# Fitting a nanobody to a Shewanella thioester dehydrase

A phenylalanine on a loop is the landmark of this site on the target, a thioester dehydrase from Shewanella. The starting nanobody meets it with both CDR1 and CDR2, while CDR3 reaches a neighboring helix and strand. All structures and binding effects described here are computed, and none comes from a laboratory test.

Target sequence: MTKSQLPHVLEHQSDACSASWRLQIAADHPAFAGHFPDHPILPGVVQLDWAVRMGCQQFGYPLAIAQIEVLKFQQLIVPNTQVTLTIKHDVAKQKLQFSLTDGERRFASGRIAFGTEANP

Starting nanobody: EVQLVESGGGLVQPGGSLRLSCAASGSIDYIFDMAWYRQAPGKGRELVAGIIDGIGPAYADSVKGRFTISRDNAKNTLYLQMNSLRPEDTAVYYCAFLVLNIRGLSSYYYWGQGTLVTVSS

Numbering is sequential along each chain, without an antibody scheme. At the start, binder Y30, F32, D53 and I55 surround that phenylalanine, target F73. Binder D33 hydrogen-bonds to target H35, and binder D53 to the backbone of target G44. Every mutation is in the binder, and each mutant is built on and compared with the best design so far.

## 1. D53N/L105F

Is it true that D53N/L105F would leave binding unaffected?

Prediction: No, binding would rise, and both mutations are kept.

In CDR3, L105 touches only target V52, whereas F105 also reaches T2, L48 and D49 and hydrogen-bonds to T2 through its backbone. The ring plausibly covers the helix better, though its effect is not isolated. Binder N53 keeps the bond to target G44, and binder Y30 gains one to the backbone of target I68.

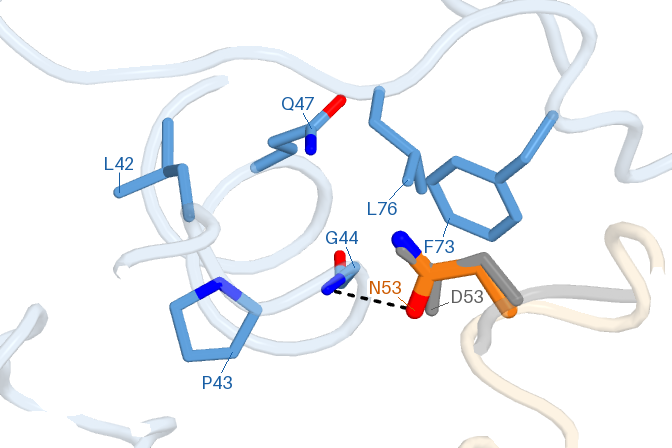
D53N, with the old side chain gray, the new one orange, and target residues including G44 and F73 blue. Here and below, any dashes link polar atoms that lie close in one sampled model; the discussion ignores those that don't recur across predictions.

## 2. M34T/I52V

Would M34T/I52V be expected to raise or lower binding?

Prediction: Lower it, most likely, so neither mutation stays.

Binder position 34 has no steady target contact before or after, and position 52 rests against target F36 either way. The contacts do not explain the loss.

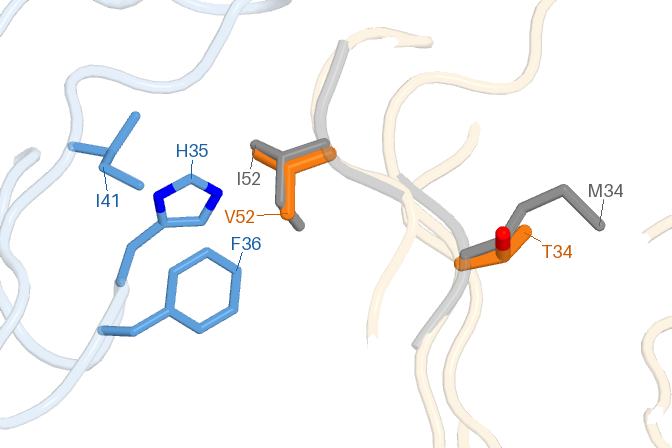
M34T/I52V with target H35, F36 and I41.

## 3. F32R/S106Y/S107Y

Is F32R/S106Y/S107Y likely to gain or lose affinity?

Prediction: Likely to lose affinity, and the mutant is set aside.

Binder R32 keeps target L71 and F73 but loses G44 and V45, perhaps because a charge suits this nonpolar patch poorly. The new tyrosines touch the target's N-terminus, the pose shifts, and binder I102 leaves target I65 and I68.

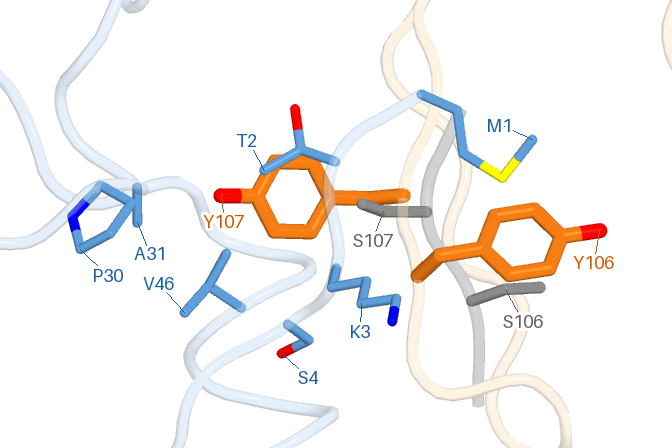
S106Y/S107Y near target M1, T2 and S4, with the old binder laid onto the new pose.

## 4. F32N/I55V/L98Y/Y109L

Would F32N/I55V/L98Y/Y109L leave binding as it is?

Prediction: No, binding would drop sharply, and nothing carries forward.

The mutant cannot be placed reliably, so only the old contacts offer clues. Binder F32 and I55 both touch target F73, L98 touches target V45, and Y109 touches target M1. Disturbing so much nonpolar packing at once may be the cause.

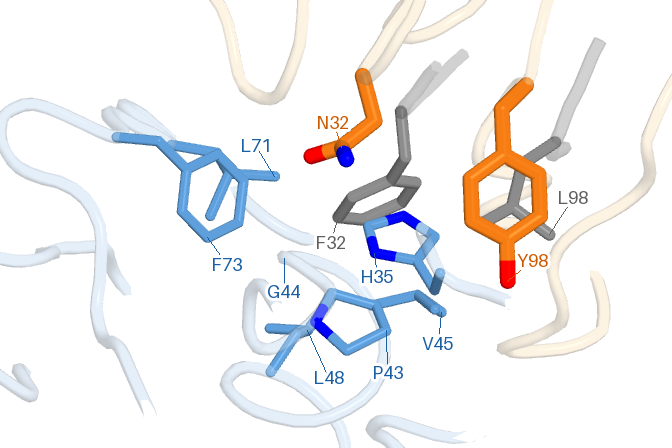
F32N/L98Y with target G44, V45 and F73.

## 5. F32I/G104P

Relative to the best design so far, should F32I/G104P raise or lower binding?

Prediction: Lower it, most likely, so the pair is not adopted.

Binder I32 holds target G44, V45 and F73 but falls short of L71. P104, like the glycine, makes no steady contact. Binder R103 gains a hydrogen bond to the backbone of target A66, while L100 loses target V45. These mixed changes give no clear cause.

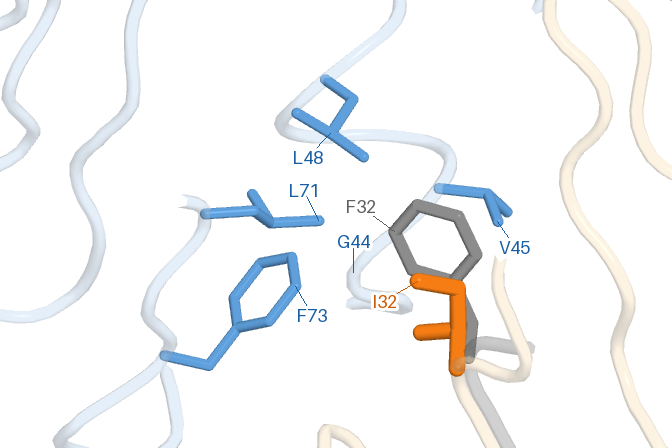
F32I with target V45, L71 and F73.

## 6. N53R/L100V/S107D/Y109I

Does N53R/L100V/S107D/Y109I stand to gain or lose affinity?

Prediction: Likely to lose a great deal, and the mutant is discarded.

No dependable pose emerges. Beforehand, binder N53 bonds to the backbone of target G44 beside F73, where a long arginine may not fit. The other mutations alter CDR3 residues touching target M1, T2 and V45, so blame cannot be assigned.

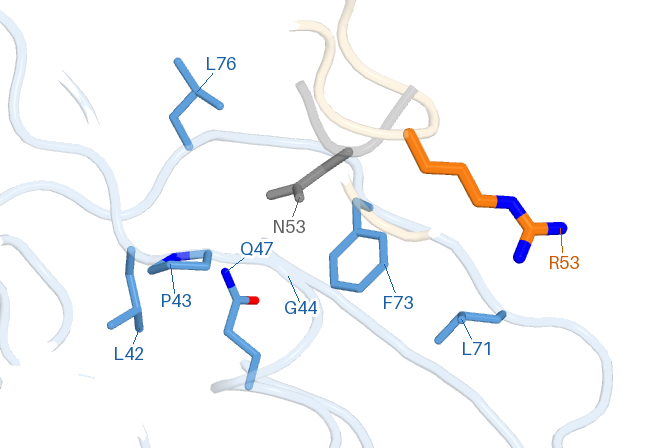
N53R with target G44, F73 and L76.

## 7. I52V/P57T/A58I

Is it true that I52V/P57T/A58I would make no difference to binding?

Prediction: No, binding would rise, and all three mutations carry forward.

In CDR2, I58 reaches target F36 and H39, where alanine has no steady contact. Binder V52 now touches target I41 and L76 as well as F36, while position 57 stays off the target. Because I52V also appears in the unfavorable mutant 2, the added nonpolar surface at 58 is the likelier explanation.

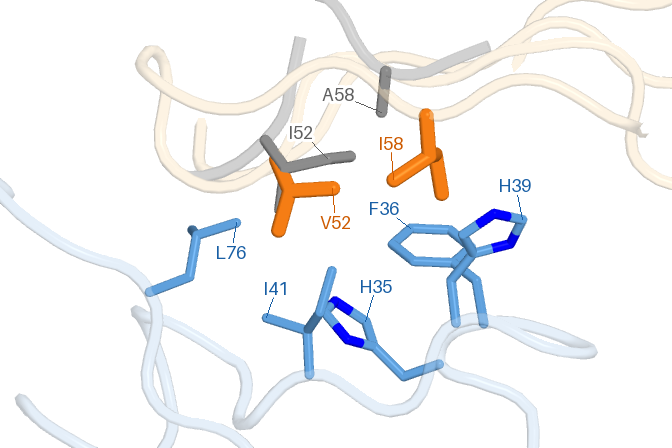
I52V/A58I with target F36, H39, I41 and L76.

## 8. I58Y/I102M/S106I/S107L

Would you expect I58Y/I102M/S106I/S107L to raise or lower binding?

Prediction: Lower it, most likely, so mutant 7 remains the best design so far.

Binder Y58 finds no new partners, and M102 trades target I65 for L71. I106 loses target M1, while L107 settles against target V45. Binder Y30 also loses its hydrogen bond to target I68, which may contribute.

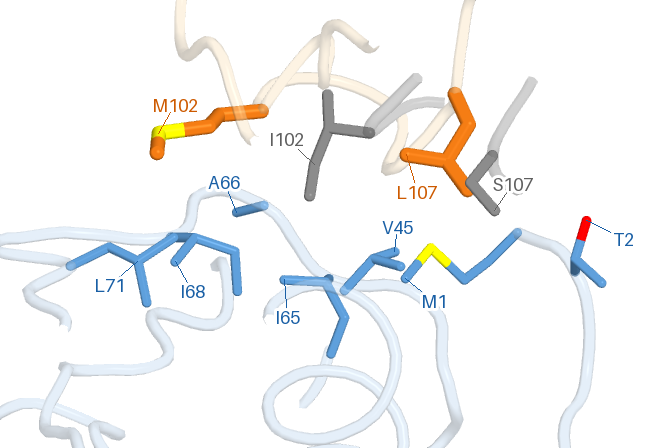
I102M/S107L with target V45, I65, I68 and L71.

## 9. D33Q/S106D/Y108F

Is affinity likely to be gained or lost with D33Q/S106D/Y108F?

Prediction: Likely lost, and the mutations are dropped.

Binder Q33 still bonds to target H35 but gives up F36. D106 loses target M1, and position 108 remains out of contact. Binder Y30 again loses its bond, and binder D61 comes near target D38, where the negative charges may repel.

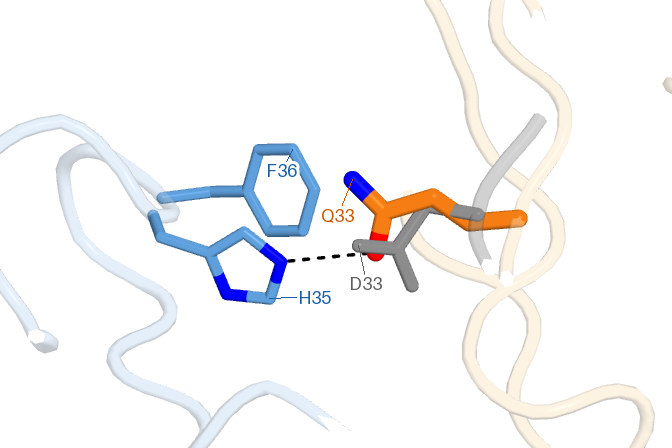
D33Q with target H35 and F36.

## 10. F32L/V52T/N53Y/S107I

Would binding be unaffected by F32L/V52T/N53Y/S107I?

Prediction: No, binding would drop, so none of these is kept.

Binder L32 adds target L48, and I107 lies against target V45, V46 and D49. However, Y53 loses the bond to target G44, and both T52 and Y53 let go of target L76. The CDR2 losses may outweigh the gains, even though binder D33 picks up a bond to G44.

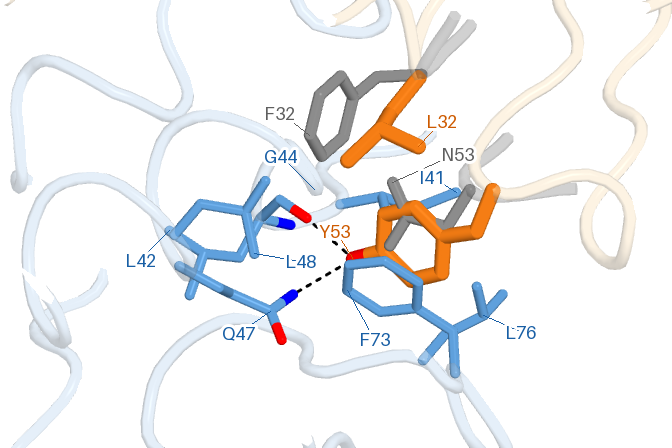
F32L/N53Y with target G44, L48, F73 and L76.

## 11. I58V/S107Y/Y108L

Against the best design so far, would I58V/S107Y/Y108L raise or lower binding?

Prediction: Neither; binding would likely stay about the same, and mutant 7 stands.

Binder V58 retains target F36 and H39, and position 108 still has no steady partner. Y107 touches target T2 and V45 and hydrogen-bonds to D49. Possibly offsetting this, binder D33 loses target F36 and binder N53 loses target L76.

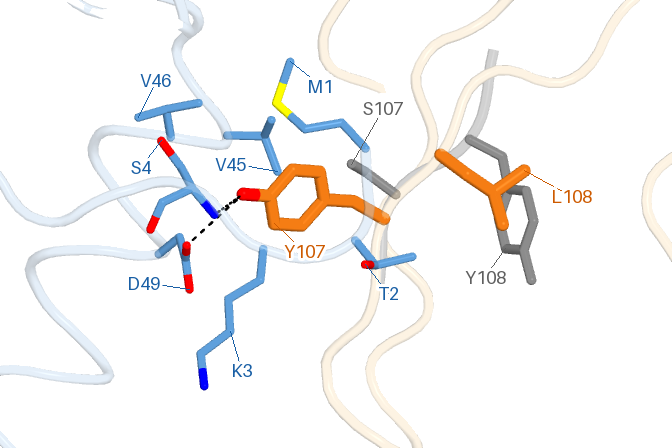
S107Y/Y108L with target T2, V45 and D49.

## 12. A35F/I55Y/L100R/I102A

Is A35F/I55Y/L100R/I102A likely to gain or lose affinity?

Prediction: Likely to lose heavily, and the mutant is set aside.

Its pose is too uncertain to interpret. Beforehand, binder I55 lies along target F73 to L76, and I102 covers target I65 and I68, which alanine probably cannot reach. L100R brings charge near nonpolar target V45 and L48, and A35F adds bulk where there is no steady contact. Any of these could matter.

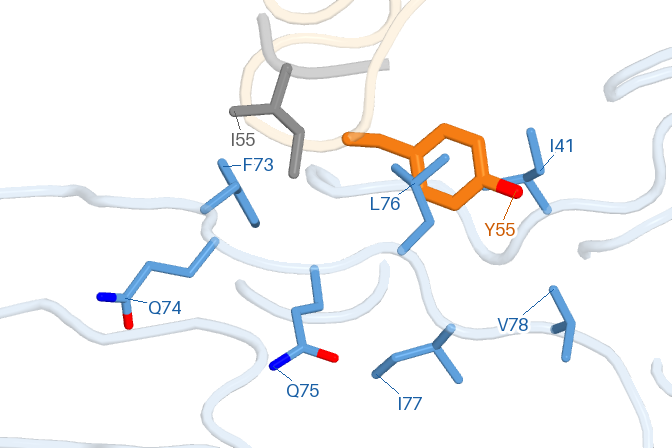
I55Y laid onto the earlier design's pose, with target F73, Q74, Q75 and L76.

## 13. D33L/N53Y

Is it true that D33L/N53Y would leave binding unchanged?

Prediction: No, binding would fall steeply, and neither mutation stays.

No trustworthy pose results. The mutations replace the side chains that hydrogen-bond to target H35 and G44. Such bonds depend on geometry and may help orient the nanobody, so removing both could leave it poorly anchored.

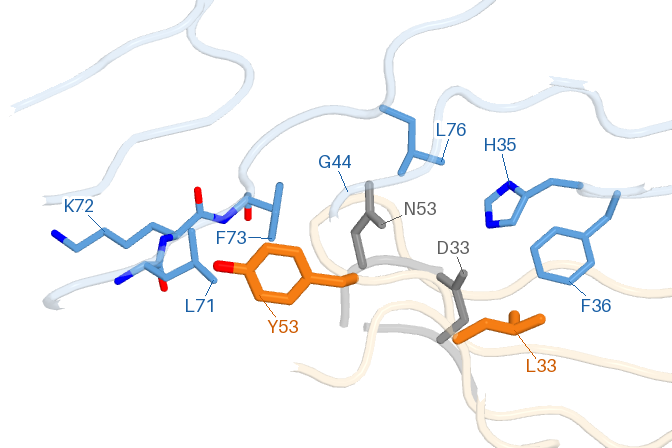
D33L/N53Y laid onto the earlier design's pose, with target H35, G44 and F73.

## 14. F32W/Y59N/I102M/F105D

Should F32W/Y59N/I102M/F105D raise or lower binding?

Prediction: Lower it greatly, most likely, so the mutant is discarded.

Binder D105 loses the ring's contacts with target L48, D49 and V52, and an acid is plausibly unwelcome beside D49. M102 leaves target I65 and I68, and N59 loses a glancing contact with target H39. W32 stays on target F73, exchanging G44 for L48.

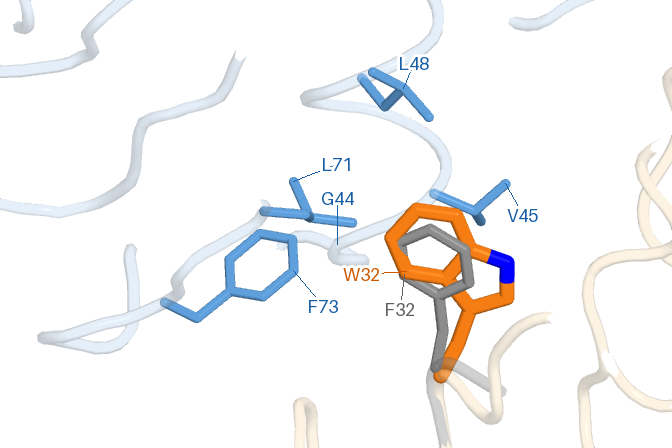
F32W with target G44, L48 and F73.

## 15. F32I/I102V/G104P/Y109W

Does F32I/I102V/G104P/Y109W stand to gain or lose affinity?

Prediction: Likely to gain affinity, and all four mutations are kept.

Binder W109 rests on target F36, which tyrosine only grazes, and V102 keeps target I65 while trading I68 for Q67. Binder F105 takes up target I68. As in mutant 5, I32 loses target L71, P104 makes no steady contact, and R103 bonds to target A66. Since F32I/G104P is unfavorable there, the difference presumably lies in I102V, Y109W or the CDR2 mutations adopted since.

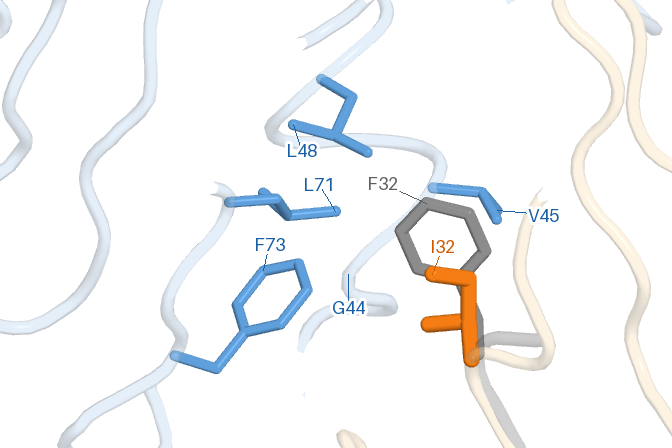
F32I with target G44, V45, L71 and F73.

## What this target wants

Mutant 15 is the overall best, with predicted binding far better than the start. It carries F32I/I52V/D53N/P57T/A58I/I102V/G104P/L105F/Y109W.

Final nanobody: EVQLVESGGGLVQPGGSLRLSCAASGSIDYIIDMAWYRQAPGKGRELVAGIVNGIGTIYADSVKGRFTISRDNAKNTLYLQMNSLRPEDTAVYYCAFLVLNVRPFSSYWYWGQGTLVTVSS

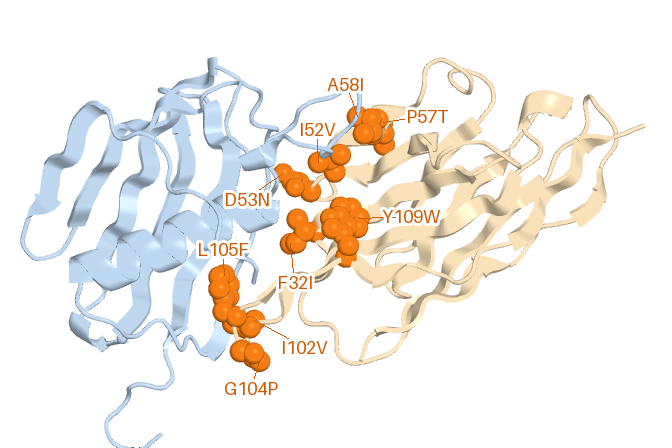
The whole final complex, with the target pale blue, the binder pale orange, and side chains that differ from the start as orange spheres.

The predictions favor broad nonpolar coverage. Binder I32 and I55 flank target F73, while binder L47, V52, I58 and W109 gather around target F36. An aromatic ring at binder 105 spans the target's helix and strand, with a branched aliphatic residue at 102 against target I65.

They also favor compact polar side chains at binder 33 and 53, bonding to target H35 and G44. Binder Y30 and R103 add hydrogen bonds to the strand's backbone.

The predictions disfavor mutants that put charged or polar residues at binder 32, 100 or 105, bulky ones at 53, or a replacement for D33. Larger side chains at 107 add contacts without any mutant that carries them improving. Because every mutant combines mutations, these preferences are inferences, and they can shift with the surrounding sequence.